# Designing a minibinder against a molybdate-binding protein

Our target was the molybdate ABC transporter substrate-binding protein from Halioglobus.

Target sequence: MRCLILALLLTVAPAGLAETPLTVAVAANFRSTLEDINARFSAQTGHPVRLSSASTGVLTHQVMRGAPYHLFLAADAAAPALLHDEGLGLQPFCYANGQLALLGGPLSQLEAPGLGLDLAIANPDTAPYGQAAMDVLNLKGTQPQRLVRGNNVLQAYQYWRTRTVQMALVSKSLAGEAGIAIPAKWHRDLQQHALVIKDHPNLNAYLEWLRSDTVRRLILDSGYLPCP

Starting binder: DDDDLDRMEARQLMKFFRLYDDDPDIGKSYFRELRRQNGDDGDDDDDFDDDLDDDGFDQFMYRLFIRFRRRYQRRFDRRRFRRRR

This is the structural model for those sequences.
């Protein structure tokens, strides 16, 4: 009887009370910013947050296939709206407003693309930043020697960083000080919306943190614009 | 758009995915029935092939999703543009 009581207490305490971490799907442009946001949340609360990052189109497909996310931070408004319209979450809200940036030269190179320059973008089939990049290329008539498509905007950035290409159109958040912001009127809106998919005991505290003035300043400092 | 596959609603696509994930043969049967009900003779995105292995069929499902998402996104953008005036 004494050994059964000890074994029961050990099995209940360590295993039976563990919960799955709050799991957030995040578009690739926002991953690094969200890692900083989550590190501060976990330090303040002791609550872990799990990330899964890819392009918005890939993440949307995963949600439609039943992926077990609690929160989805997309790189556009359309993907959260699609999922919400199908009953897969609460009313979406804006968490960031993105900027497109040019790496590898002044904006004038987009009108006269230069001799033999390769340009990287995120895949426009799946990535809103890739779609915004195509808007710019179409508007300006830019004809790079080779258009290289990264699987997501981070891969497009890595092509430029490794000198595989001479130019890239990526998020301002990835480009940092090296990037020249593209005028917003040159491309579609990059309003980034969030969708609550599934409840979690830590979700309300996390959403309050995400909407706090501290996190809003962190988002702006990362190269985003305010939500409208 | 009047194409038979373009009439597919998101609810039908989600049901197809769920059935396929539970049992590929059931999922394939559901999708064949959906095409037949929509009058599809196989012209539009007619890469559907029962003989595809699991990786090939997952790529087909993903391409189908991409087409659906593009269609939805165009409608979504038009609604937001009209509201902004």

Every structure and binding outcome here was computed; none was measured.

## 1. p.Arg70Leu and p.Arg84Met

We began with two binder arginines. Arg70, in helix 3, formed a salt bridge with the target's Asp125, while Arg84, in a loop, grazed the target's Asp189 and Gln191. For predicted binding, the pair of mutations was very harmful. The variant could not be placed confidently, and the starting design remained the parent. Leucine cannot pair with a carboxylate, so the lost bridge was a suspect, though not a proven one.

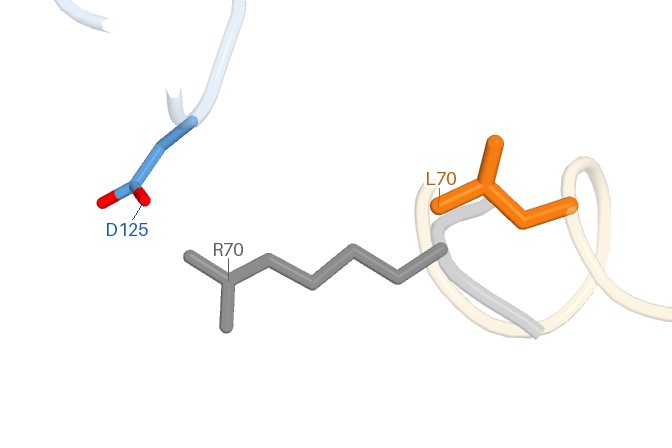
p.Arg70Leu near target Asp125, with the variant laid onto the parent's pose, the old side chain gray, the new one orange and target residues blue. The close-ups each come from a single predicted structure, whose polar contacts are dashed; some don't hold up in repeat predictions, and the text doesn't count them.

## 2. p.Tyr72Val, p.Arg80Ile and p.Arg84His

The binder's Tyr72 lay against target Leu82 and hydrogen-bonded to its backbone and to Asp85. Binder Arg80 paired with target Asp189, and Arg84 was peripheral. These mutations yielded a far looser binder in the prediction. No reliable pose emerged, perhaps because valine and isoleucine could supply neither the reach nor the polar groups of the residues they replaced.

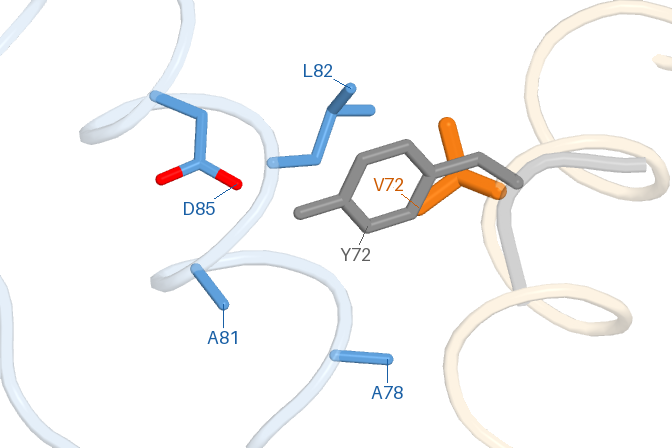
p.Tyr72Val beside target Ala78, Ala81, Leu82 and Asp85.

## 3. p.Arg69Tyr and p.Arg74Asp

In binder helix 3, Arg69 rested on target Gly57 and formed a salt bridge with target Asp76; Arg74 had no steady partner. Per the model, these mutations probably boosted affinity, and the variant became the parent.

Tyr69 kept Gly57, hydrogen-bonded to Asp76 and added target Ala79, while binder Phe65 also reached Gly57. Asp74 had no steady partner either. A flat ring with a polar tip plausibly suited these small residues beside an acid, although the tyrosine was not tested alone.

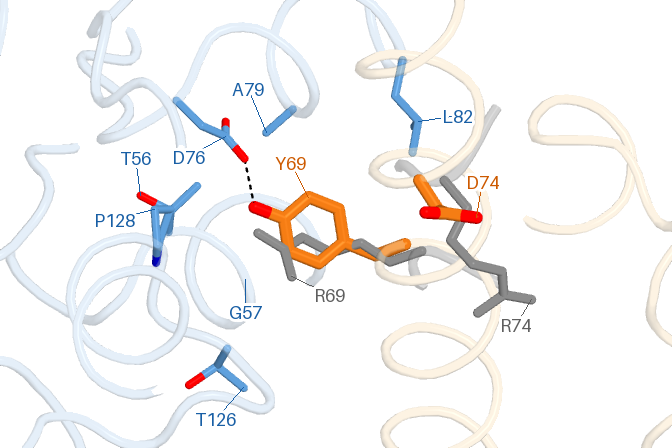
p.Arg69Tyr and p.Arg74Asp, with target residues including Gly57, Asp76 and Ala79.

## 4. p.Tyr62Leu

The binder's Tyr62, also in helix 3, leaned on target Val58 and His61. This single mutation rendered the binder more potent in predicted binding, so it was carried forward.

Leu62 retained only His61. Elsewhere, binder Phe65 gained target Leu82 and binder Arg70 gained target Gln131, while helix 1 lost contacts with target Met64 and Glu86. The smaller side chain may have let helix 3 settle differently.

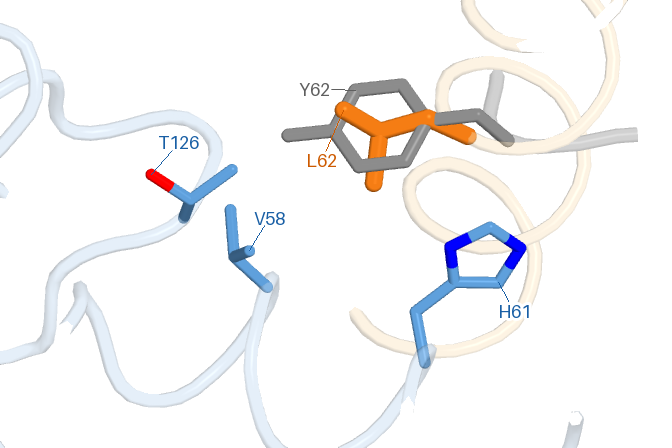
p.Tyr62Leu beside target Val58, His61 and Thr126.

## 5. p.Met61Leu and p.Phe76Val

Binder Met61 only brushed target His61 and Arg65, whereas binder Phe76 covered the target's helical alanines, Ala77, Ala78 and Ala81. For modelled binding, the combination was harmful, and we kept the parent.

Leu61 stayed marginal, Val76 made no lasting contact, and binder Phe65 lost target Leu82. Alanines offer a shallow nonpolar surface, which valine was probably too short to cover.

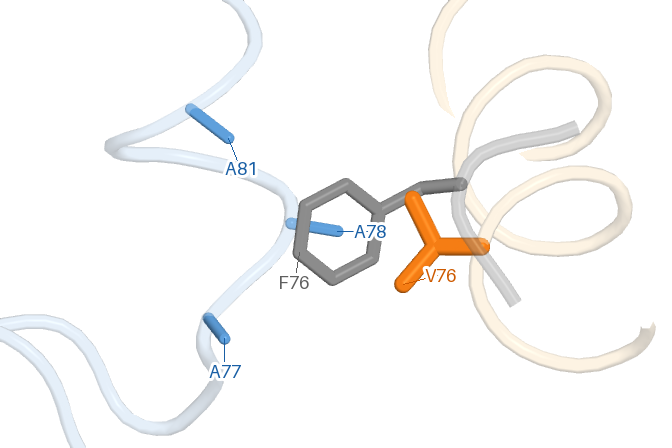
p.Phe76Val opposite target Ala77, Ala78 and Ala81.

## 6. p.Phe65Leu and p.Arg70Gln

The binder's Phe65 sat among target Gly57, Thr60, His61, Met64 and Leu82. Binder Arg70 bridged to target Asp125 and also touched Gln131 and the Pro124 backbone. Together, the mutations yielded a much weaker predicted binder.

Leu65 reached only His61 and Met64, and Gln70 held Asp125 through hydrogen bonds alone. Reduced packing and the missing charge could both have contributed.

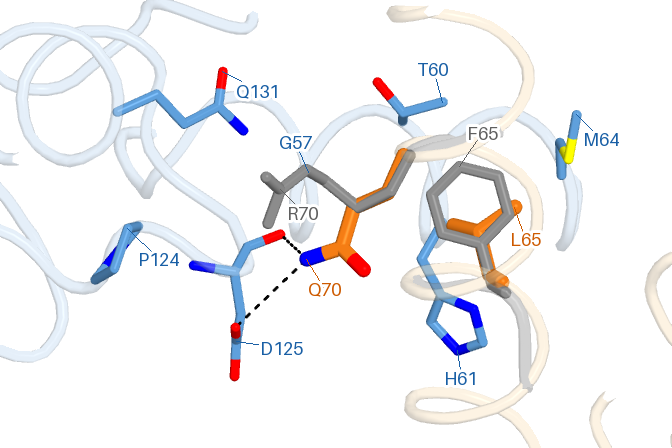
p.Phe65Leu and p.Arg70Gln, with target residues including Gly57, His61, Met64 and Asp125.

## 7. p.Met61Asn, p.Phe68Lys and p.Phe76Leu

On the binder, Met61 was marginal, Phe68 touched target Leu82, and Phe76 spanned the target's alanines. According to the model, this trio probably lowered affinity sharply. The pose became uncertain. Removing both rings, and putting a charge beside a leucine, likely undermined the nonpolar face of helix 3.

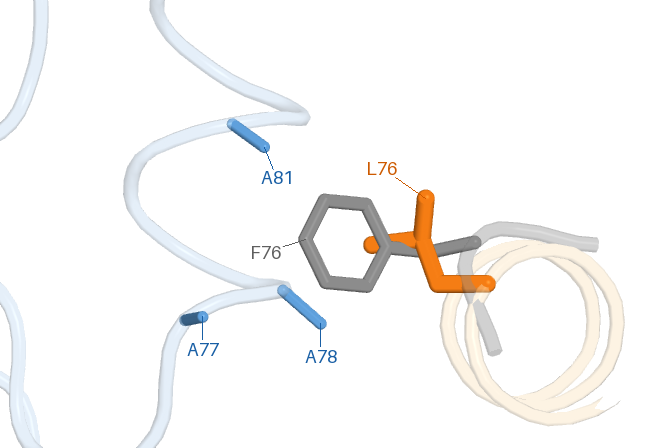
p.Phe76Leu near target Ala77, Ala78 and Ala81.

## 8. p.Ala10Gly, p.Leu62Phe and p.Ile66Leu

Ala10, in binder helix 1, touched target Glu86. Binder Leu62 met target His61, and binder Ile66 met target Asp125 and Thr126. The mutations left the binder neither more nor less potent in the prediction, so the parent stayed.

Gly10 made only glancing contact, Leu66 kept the same partners, and Phe62 added target Val58 and Thr126. Binder Phe65, however, lost target Leu82. Gains and losses may have cancelled.

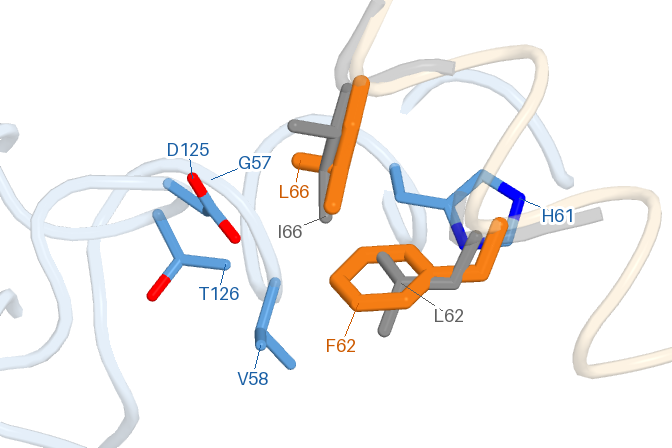
p.Leu62Phe and p.Ile66Leu beside target Gly57, Val58, His61, Asp125 and Thr126.

## 9. p.Arg18Tyr, p.Phe65His and p.Tyr69Glu

Binder Arg18 hydrogen-bonded to the backbone of target Met64. Binder Phe65 and Tyr69 shared target Gly57, with Tyr69 also bonding to target Asp76. For computed binding, these mutations were severely harmful, leaving no trustworthy pose. Glutamate might have repelled Asp76, but the other substitutions could have mattered as much.

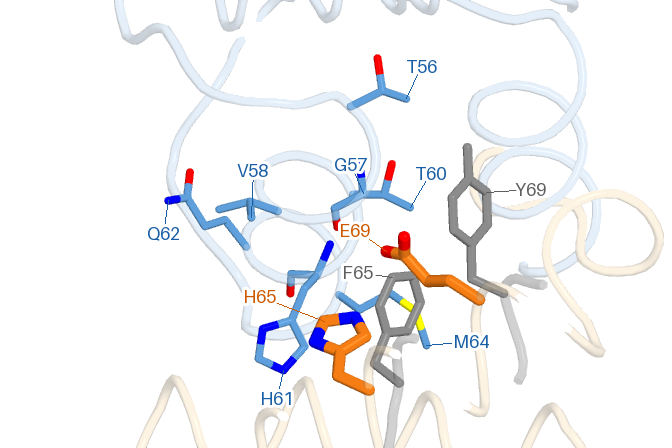
p.Phe65His and p.Tyr69Glu, with the variant laid onto the parent's pose, near target residues including Gly57, Thr60, His61 and Met64.

## 10. p.Phe65Pro

Here only the binder's Phe65 changed, the ring lying between target Gly57, Met64 and Leu82. The mutation yielded a far looser predicted binder, with no dependable placement. Proline removes the ring and also disrupts helical hydrogen bonding, so we could not separate lost packing from a distorted helix.

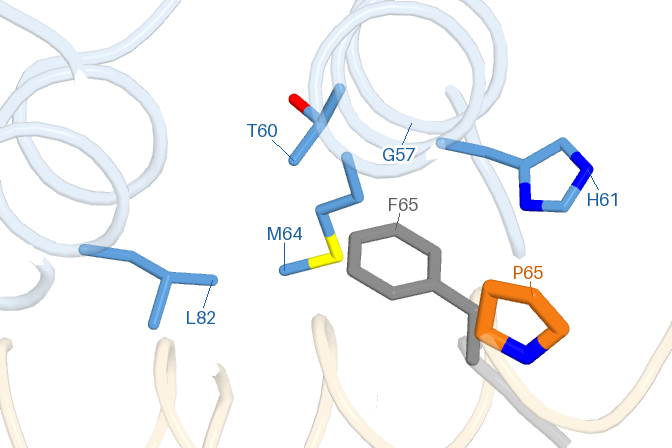
p.Phe65Pro among target Gly57, Thr60, His61, Met64 and Leu82.

## 11. p.Leu62Ser and p.Phe65His

Both of these binder residues packed against target His61, Phe65 as part of its wider patch. Per the model, the pair probably reduced affinity greatly.

Ser62 scarcely reached His61. His65 kept target Thr60, His61 and Met64 and hydrogen-bonded to the backbone of Gly57 and His61, but lost Leu82. New hydrogen bonds apparently did not compensate for the lost hydrophobic surface.

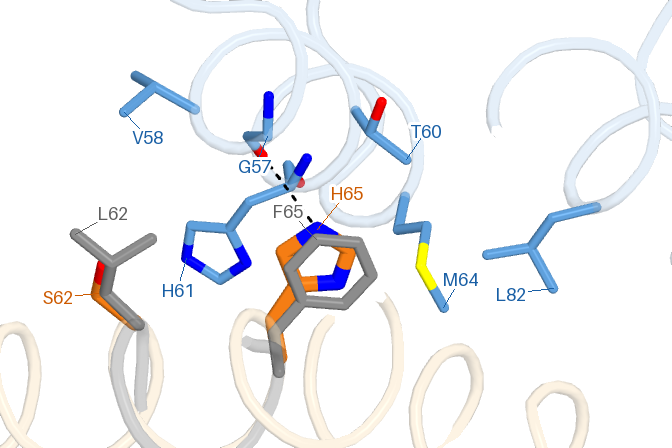
p.Phe65His and p.Leu62Ser, with target residues including Gly57, His61, Met64 and Leu82.

## 12. p.Met61Thr, p.Leu62Lys and p.Phe76Val

In the parent, Met61 skimmed target His61 and Arg65, Leu62 lay on that histidine, and Phe76 covered the target's alanines. These mutations rendered the binder much less potent in modelled binding.

Thr61 hydrogen-bonded to target Arg65, but binder Asp58 lost its salt bridge to that arginine. Lys62 hardly touched the target, and Val76 kept only Ala78. Packing seemed to have thinned at both ends of the contact surface.

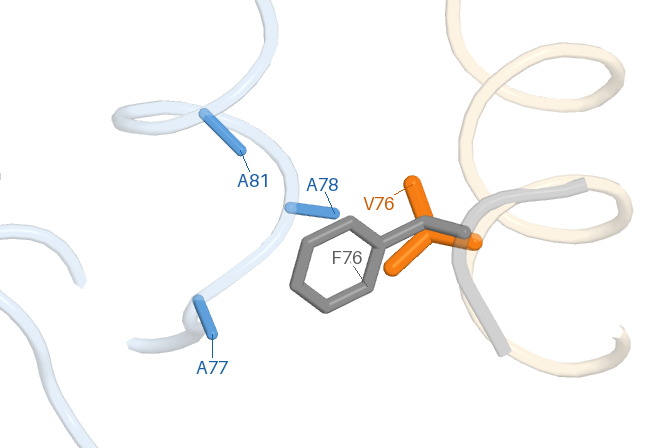
p.Phe76Val facing target Ala77, Ala78 and Ala81.

## 13. p.Lys15Arg, p.Ile66Ala and p.Gln73Lys

Binder Lys15 had no regular partner, Ile66 rested on target Asp125 and Thr126, and Gln73 hydrogen-bonded to target Asp76 and Gln131. For predicted binding, the set was beneficial, and this variant became the parent.

Lys73 formed a salt bridge with Asp76 and packed along target Ala78, Pro128 and Gln131. It approached the like-charged target Arg188, but binder Asp74 now paired with that arginine. Ala66 largely withdrew, binder Tyr69 gained Thr126, and Arg15 stayed unengaged. Better charge pairing was a plausible explanation, though no mutation was isolated.

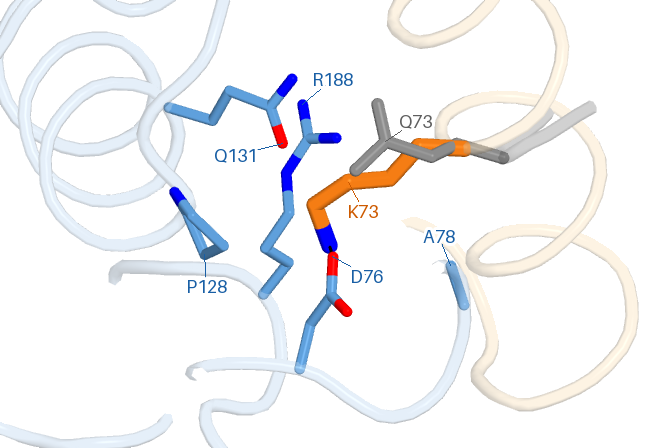
p.Gln73Lys among target Asp76, Ala78, Pro128, Gln131 and Arg188.

## 14. p.Met14Ile, p.Lys73Thr and p.Asp77Phe

Binder Met14 touched target Met64 and Leu88. Binder Lys73 and Asp77 formed salt bridges with target Asp76 and Arg188, respectively. The mutations yielded a binder predicted to be about equivalent to the parent, which we retained.

Ile14 traded Leu88 for target Glu86, and Thr73 held only target Gln131. Phe77 spread over target Ala78, Arg188 and Asp189, and that packing perhaps offset the lost bridges.

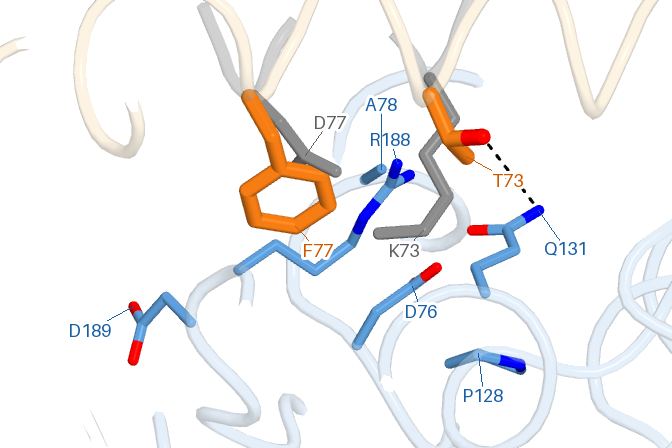
p.Lys73Thr and p.Asp77Phe, with target residues including Asp76, Gln131, Arg188 and Asp189.

## 15. p.Phe65Ile and p.Arg70Asn

The parent's Phe65 still spanned target Gly57 to Leu82, and its Arg70 engaged target Pro124 and Asp125. In the model, these mutations probably lowered affinity by a large margin.

Ile65 kept just target His61 and Met64, while Asn70 hydrogen-bonded to target Gln131 and the Asp125 backbone. As in round 6, an aliphatic side chain and a neutral amide seemed poor substitutes for a ring and a charge.

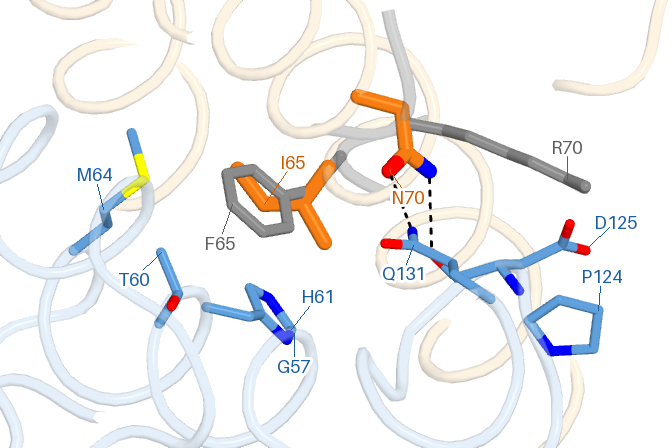
p.Phe65Ile and p.Arg70Asn, with target residues including Gly57, His61, Asp125 and Gln131.

## 16. p.Phe65Met, p.Tyr69Trp and p.Phe76Tyr

These binder rings lined helix 3: Phe65 at the target's His61 patch, Tyr69 by target Gly57 and Asp76, and Phe76 over the target's alanines. Changing them rendered the binder far less potent in the prediction, and its position became unclear. All the replacements were large, suggesting that shape and polarity mattered beyond bulk.

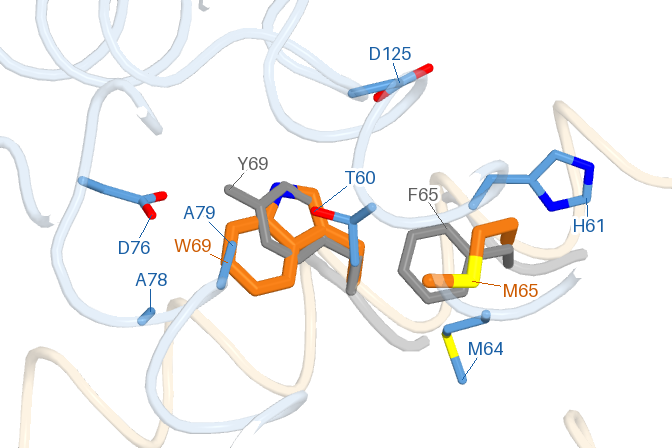
p.Tyr69Trp and p.Phe65Met, with target residues including His61, Met64, Asp76 and Ala79.

## 17. p.Leu13Val and p.Arg85Glu

Binder Leu13, in helix 1, made no steady target contact, and the binder's terminal Arg85 just grazed target Leu139. For modelled binding, these mutations were very harmful.

Neither new residue engaged the target. Binder Arg11 lost its salt bridge with target Glu86, and binder Arg18 lost its bond to target Met64, although helix 1 gained some packing. The contacts did not readily explain so large a drop.

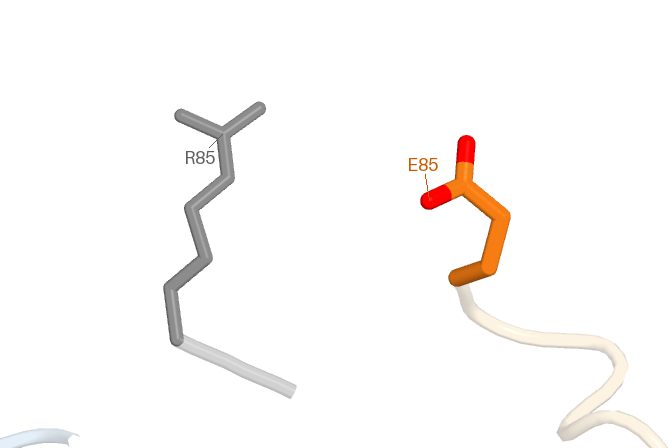
p.Arg85Glu, with the old binder laid onto the new pose and no target residue near enough to draw.

## 18. p.Asp21Leu, p.Lys73Thr and p.Asp77Tyr

Each of these binder residues made a salt bridge: Asp21 with target Arg65, Lys73 with target Asp76, and Asp77 with target Arg188. The mutations yielded a looser predicted binder, and the parent stood.

Leu21 barely reached Arg65, Thr73 met target Ala78 and Gln131, and Tyr77 packed against Asp76, Arg188 and target Asp189. Binder Arg70 also neared the like-charged target Arg149. Since round 14 tolerated similar changes at 73 and 77, losing Asp21 may have tipped the balance.

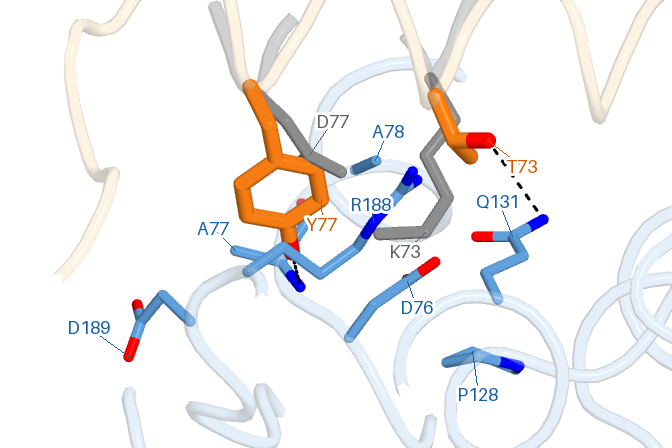
p.Lys73Thr and p.Asp77Tyr, with target residues including Asp76, Gln131, Arg188 and Asp189.

## What the target asked of a binder

The best design came from round 13 and carried p.Lys15Arg, p.Tyr62Leu, p.Ile66Ala, p.Arg69Tyr, p.Gln73Lys and p.Arg74Asp. Its predicted binding was far better than the start's, with a confidently modelled interface.

Final binder: DDDDLDRMEARQLMRFFRLYDDDPDIGKSYFRELRRQNGDDGDDDDDFDDDLDDDGFDQFMLRLFARFYRRYKDRFDRRRFRRRR

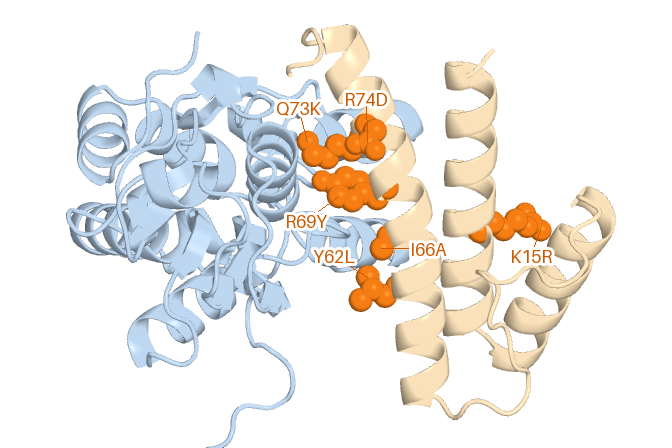
The final complex, with the target pale blue, the binder pale orange and side chains that differ from the start as orange spheres.

So what did the predictions favor? Chiefly, they favored rings along binder helix 3: Phe65 across target Gly57, His61, Met64 and Leu82, Tyr69 reaching target Asp76, Phe68 and Tyr72 on target Leu82, and Phe76 over the target's alanines. At binder position 62, leucine did better than tyrosine.

Around that core, they favored complementary charges: binder Arg70 for target Asp125, Asp21 and Asp58 for target Arg65, and Asp74 for target Arg188. Binder Lys73 and Asp77 also made salt bridges, but appeared more negotiable.

The predictions argued against shrinking the core rings, making position 62 small and polar or charged, putting proline in helix 3, or neutralizing Arg70. Every variant that replaced Phe65, Arg70 or Phe76 fared worse, although nearly all carried other mutations, so the case for each individual residue remained an inference.